Q: The target is putative nuclease HARBI1 isoform X1, from Mollusca: MKTKFYRIANFPNVIGCIDGVLIGIQTPYQDEASYVSRKGFHALNVQAIADAEMKFINVVIRWPGSTHDSFILTNSNISNELEQRNNGWLLGDSGYALKNWLMTPFMHPVNVQQQRYNSAHARTRNIVERSFGVLKSRFRCLDRSGGHLSYQPKKAVHIIGACFSLHNFATEKKMPVPNHDDDDNHDDENNVAMQQPAGRAQEIRNHIASRF

The starting minibinder is: LRRREFRVELTLTDPDGNVYIVILNGFELITDEDDADPDSVTLGILDIVDGNTVTFTFEWAGFTIDARFTEV

In silico complex, binder last:
Amino acid sequence: MKTKFYRIANFPNVIGCIDGVLIGIQTPYQDEASYVSRKGFHALNVQAIADAEMKFINVVIRWPGSTHDSFILTNSNISNELEQRNNGWLLGDSGYALKNWLMTPFMHPVNVQQQRYNSAHARTRNIVERSFGVLKSRFRCLDRSGGHLSYQPKKAVHIIGACFSLHNFATEKKMPVPNHDDDDNHDDENNVAMQQPAGRAQEIRNHIASRF
Amino acid sequence: LRRREFRVELTLTDPDGNVYIVILNGFELITDEDDADPDSVTLGILDIVDGNTVTFTFEWAGFTIDARFTEV
Repeated sequence: MKTKFYRIANFPNVIGCIDGVLIGIQTPYQDEASYVSRKGFHALNVQAIADAEMKFINVVIRWPGSTHDSFILTNSNISNELEQRNNGWLLGDSGYALKNWLMTPFMHPVNVQQQRYNSAHARTRNIVERSFGVLKSRFRCLDRSGGHLSYQPKKAVHIIGACFSLHNFATEKKMPVPNHDDDDNHDDENNVAMQQPAGRAQEIRNHIASRF
Repeated sequence: LRRREFRVELTLTDPDGNVYIVILNGFELITDEDDADPDSVTLGILDIVDGNTVTFTFEWAGFTIDARFTEV
């Protein structure tokens, strides 16, 4: 897997790309406010890790749409497993905290090496964004343009889980993607890792950047 | 907080009767053990099996799909 990721943009030791995606649901009977996403609709915030073949290797379908991506990761089983390993890293956008096992962009690149790191990071991480785009093209019920899932959170999670699993089957079988990719799958522009990682994670990222 | 991980198994049957099995691990799903929501909308035939398994059946892309979610 690391070799396949390296072929994308020369980013070393990548084991997966992580992102969240908002999946619209009907208005919940309980805890409605927690499900209102930053985009103003009721949603689940689904965390997924994509491999270099556009297949999902880990999916968390648990959290209301107002939940920040970094909180979901910190509270997921995969974060505990990755803390105990030292053989590669995920790529995440600036909404995640930098960790020894999760590489994020430089917020203010100060030289050309850091700019090249950010370019390689973005090009490699595009795989997870494209994977969500293909998923929503196959399963329009997951896409805002197709409406929303007419289910409460407890039922919706199983439907979403089936869609992610079928996406992997369809991708492996090279089934044609339906024609139109939607335009609203990109929007993690922004927000801010609120904490400042110390020492070791920054040294790892600086070392990676020094090779660009 | 209870971190629950699922194995997802899909059995796909095409119109000719060929069967394909897709297995995925590493799903974390929310489930409330003591709270079957009576107002939930049912998708097709949904069977809830005690002992940490949820099943249901639906149609997709010409396949009949039997989905099975098992907590690991």

All structures and binding outcomes here are computed predictions, not measurements.

Binder F27 rests against target V59, I61, G161 and F164, and binder F56 against target H158 and A162. Does F27L with F56V leave affinity intact?

A: No, predicted affinity drops, so the start remains the working design. No reliable pose emerges. Both mutations shrink aromatic side chains, which may loosen the packing.

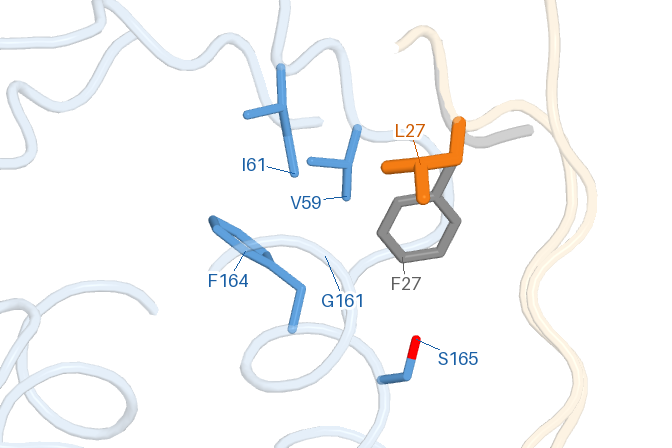
F27L near target V59, I61, G161 and F164, with the old side chain gray, the new one orange and target residues blue. In every panel, a dashed line is a polar contact in that particular model; the description keeps to bonds found in a majority of the models.

Q: Binder E5 lies near the like-charged target E81, and binder L43 touches target I159. Does E5H with L43I improve on the working design?

A: No, predicted binding declines, and the pair is dropped. The complex is too uncertain to show which mutation is responsible.

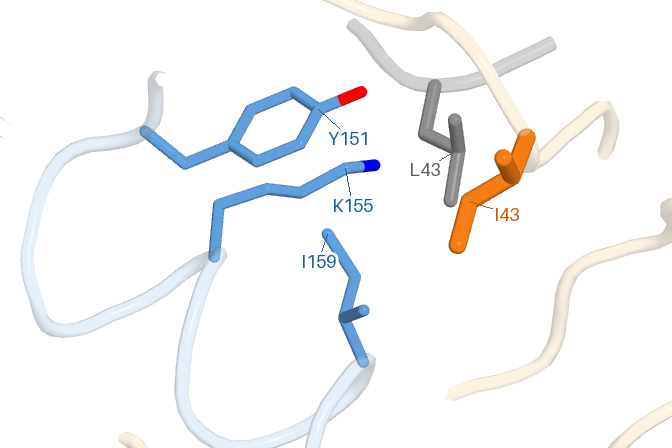
L43I near target Y151, K155 and I159.

Q: Binder R3, on the first strand, touches target N75 and N77 and hydrogen-bonds to the N75 backbone. Would R3M mature affinity?

A: No, computed affinity stays about flat, so R3 remains. Methionine lies against target R62 and W63 instead, perhaps offsetting the lost hydrogen bond with new packing.

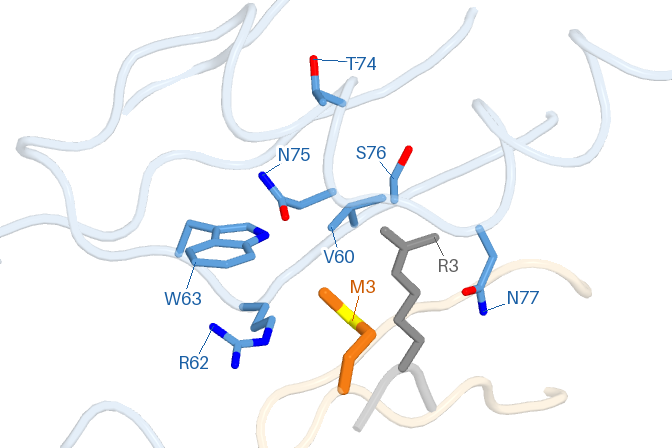
R3M near target R62, W63, N75 and N77.

Q: Binder W60, on the fifth strand, nestles against target F139, L166 and M175. Does W60M improve or worsen binding?

A: It worsens predicted binding sharply, so W60 stays. There is no trustworthy pose, but methionine probably cannot cover this hydrophobic patch as the broad indole ring does.

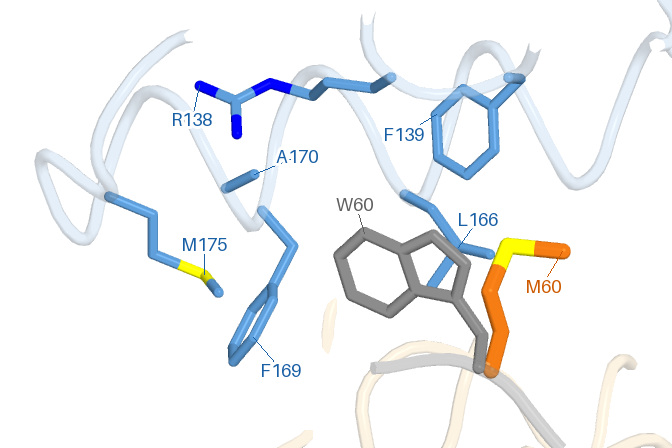
W60M near target F139, L166 and M175.

Q: Binder L46, in a loop, has no steady target contact, while binder F69 meets target H158 and G161. How would you rate L46Q with F69L?

A: Harmful to predicted binding, so neither is kept. The new contacts are unresolved. Losing a flat ring over the target's glycine may matter, though L46Q could contribute.

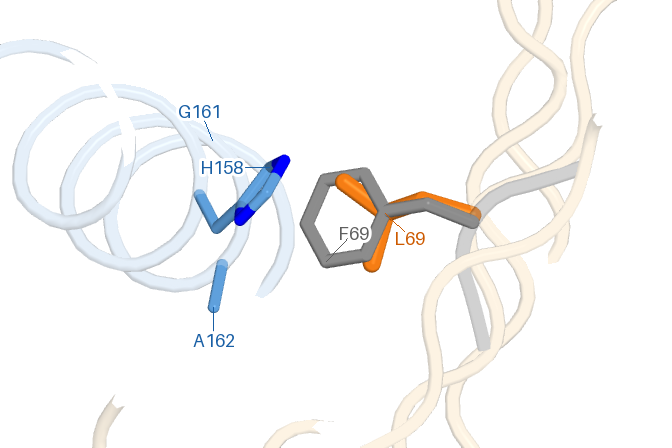
F69L near target H158, G161 and A162.

Q: Binder L10 touches target S165 and L166, close to the patch under binder F27. Does affinity survive L10E with F27W?

A: No, predicted affinity falls steeply, with no dependable pose, and the pair is discarded. Burying a carboxylate is costly and tryptophan may crowd its site, but the effects cannot be separated.

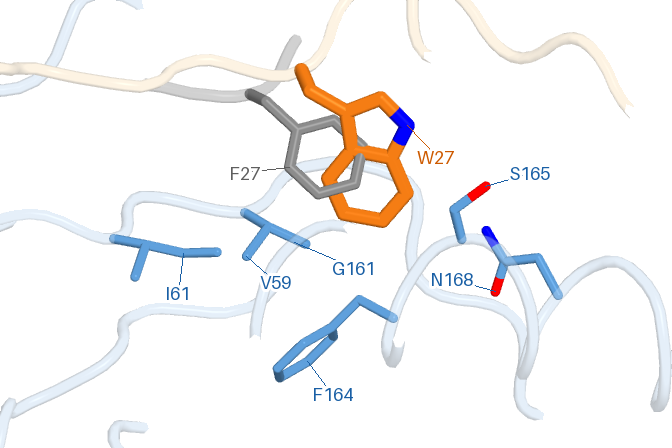
F27W near target V59, I61, G161 and F164.

Q: Does F56V alone, removing the binder's ring from target H158 and A162, improve binding?

A: No, modelled binding declines, so F56 stays. The placement is uncertain, but valine is probably too short to reach that target helix.

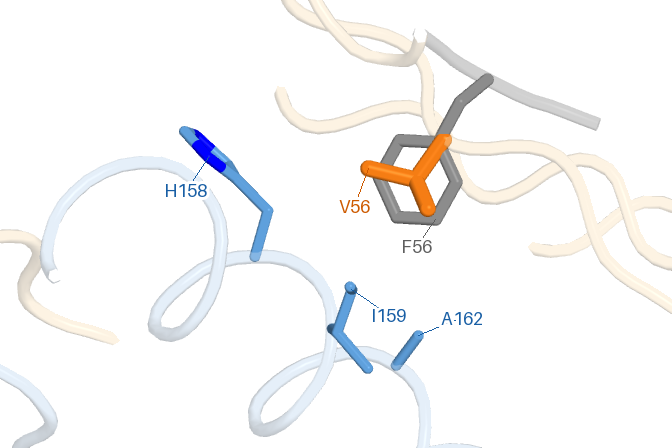
F56V near target H158, I159 and A162.

Q: Would W60V, replacing the binder's tryptophan against target F139, L166 and M175, be affinity-maturing?

A: No, it greatly erodes predicted affinity and is set aside. Again no clear pose forms. With two smaller hydrophobic residues faring badly, this site seems to need bulk.

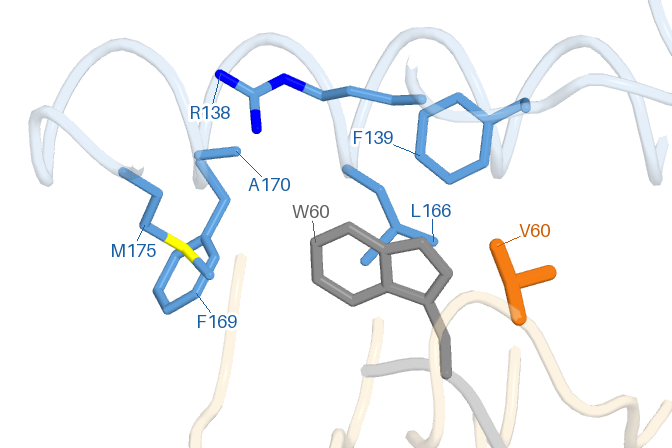
W60V near target F139, L166 and M175.

Q: Binder V54 and F69 both touch target H158, and F69 also covers target G161. Is binding better or worse with V54L and F69Y?

A: Worse in the prediction, leaving the working design unchanged. Extra bulk or a buried hydroxyl might fit poorly, but without a credible structure that is conjecture.

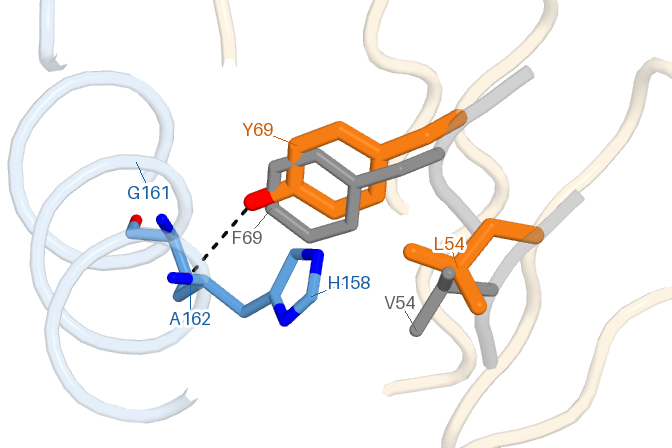
F69Y and V54L near target H158, G161 and A162.

Q: Binder D47 sits in a loop with no consistent target contact. How does D47F rate?

A: Highly beneficial, by prediction, and this variant becomes the working design. Phenylalanine settles against target K155 and I159. Binder S40 gains a hydrogen bond to target K155, and binder F56 reaches target I159 as binder L43 leaves it. The ring likely extends the hydrophobic interface where aspartate could not.

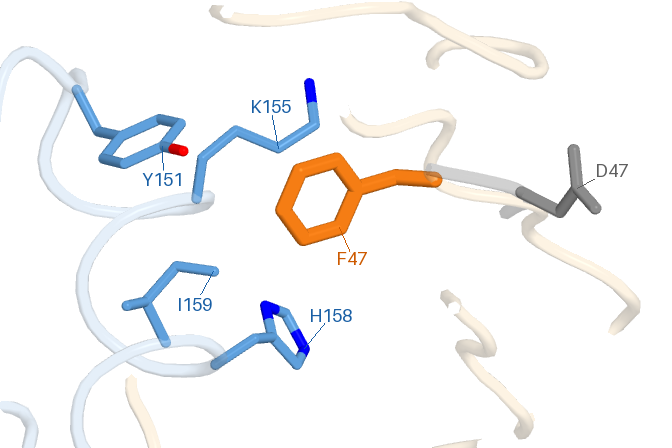
D47F near target K155 and I159, with the old binder laid onto the new pose.

Q: Binder L43 now rests on target S150 and Y151. Does L43N leave affinity intact?

A: Predicted affinity actually increases, so L43N is carried forward. Asparagine keeps the target Y151 contact and hydrogen-bonds to the S150 backbone, while binder F47 also reaches Y151. An amide probably suits this target loop because it can pair with an available backbone group.

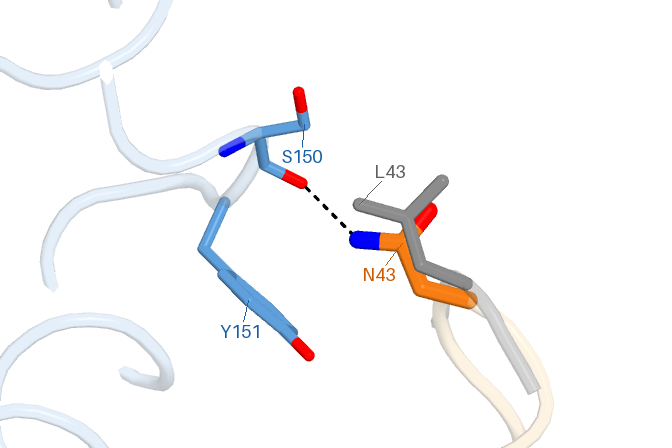
L43N near target S150 and Y151.

Q: Binder V22, on the second strand, touches target F169, while binder A36, in a loop, has no lasting target contact. Does V22T with A36D improve binding?

A: Yes, predicted binding improves, and both join the working design. T22 still touches target F169, and D36 finds no steady partner. Elsewhere, binder R3 and D32 gain contact with target N77 and K154, respectively. The contacts do not clearly explain the gain or single out either mutation.

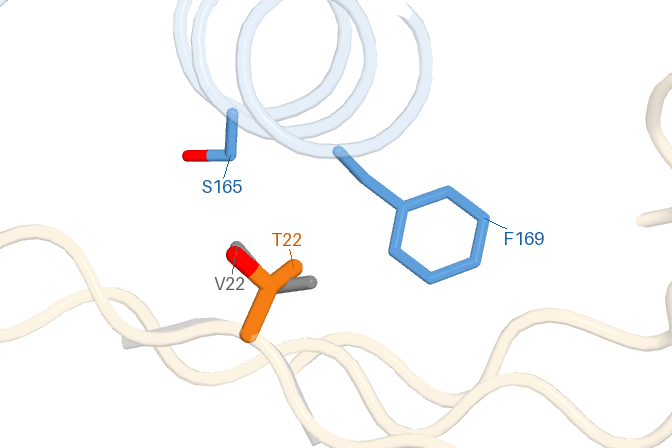
V22T near target S165 and F169.

Q: Binder E5 now hydrogen-bonds to target N77. Would E5R mature affinity?

A: No, expected affinity is about level, so this variant is not adopted. Arginine lies against target N77 and forms a salt bridge with target E81. However, binder L29 loses contact with target I61, and binder I30 with target R62 and V157, possibly cancelling the benefit.

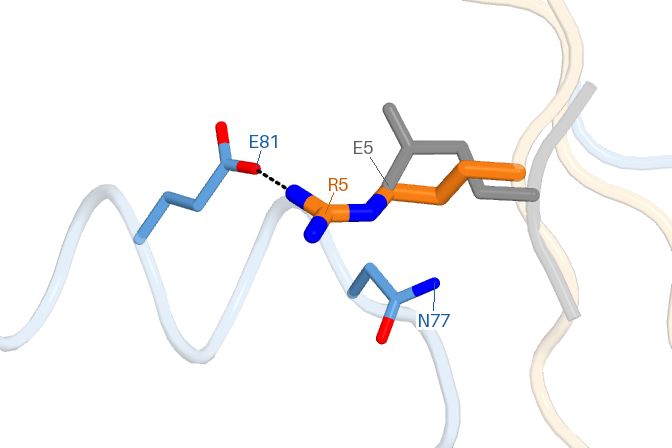
E5R near target N77 and E81.

Q: Binder E28, on the third strand, pairs its backbone with target V59 and I61, touches target V60 and S76, and hydrogen-bonds to target N77. Binder S40 bonds to target K155. Does E28M with S40Y help or hurt?

A: It hurts predicted binding, and neither is kept. M28 touches target I61 and V157 but loses the hydrogen bonds, Y40 has no stable contact, and binder I30 loses its backbone bond to target I61. Disrupted strand pairing is a plausible cause, though either mutation could contribute.

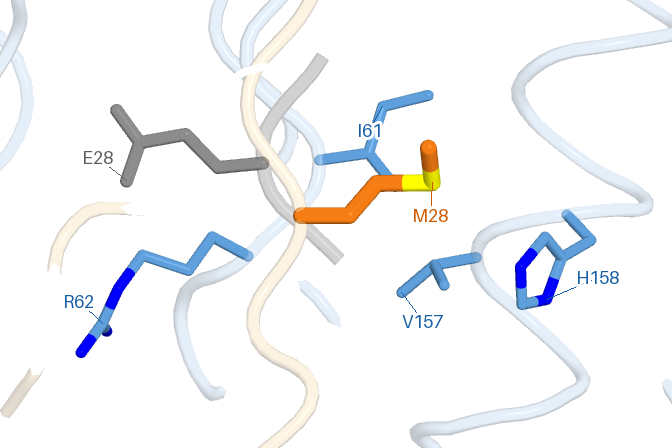
E28M near target I61 and V157, with the old binder laid onto the new pose.

Q: Binder E5 bonds to target N77, and binder L29 touches target I61 and V157. How would you rate E5R with L29I?

A: Beneficial in the prediction, and both are kept. R5 forms the salt bridge to target E81, and I29 sits against target R62 and V157. As with E5R alone, binder G26 and E28 gain hydrogen bonds to target V59 and N58, respectively. Since E5R alone looks neutral, the gain probably involves strand-favoring isoleucine, by itself or together with arginine.

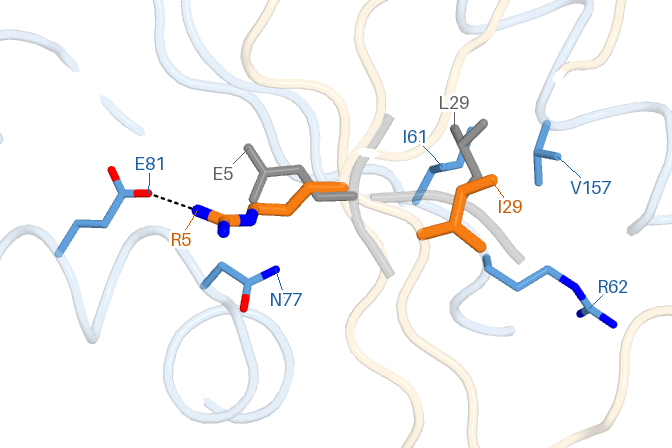
L29I and E5R near target R62, N77, E81 and V157.

Q: Which design is best overall?

A: The one carrying E5R, V22T, L29I, A36D, L43N and D47F, predicted to bind far better than the start: LRRRRFRVELTLTDPDGNVYITILNGFEIITDEDDDDPDSVTNGILFIVDGNTVTFTFEWAGFTIDARFTEV

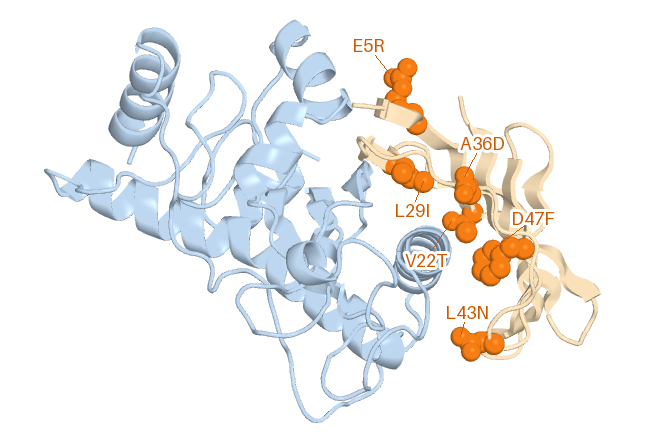
The final complex, with the target pale blue, the binder pale orange and side chains that differ from the start as orange spheres.

Q: What does this target want from a binder?

A: The predictions favor an aromatic, hydrophobic face over the target helix spanning K155 to F169. The clearest cases are binder W60, F56 and F47, with F27, F69 and L10 supported only by paired mutations. They also favor backbone pairing from binder G26, E28 and I30 to target V59 and I61, a hydrogen-bonding amide at binder position 43, and binder R5 together with I29. Binder T22 and D36 are favored as a pair, for unclear reasons. The predictions argue against shrinking the aromatics and, more tentatively, against crowding them, putting charge into the hydrophobic face, or replacing the polar binder residues E28 and S40.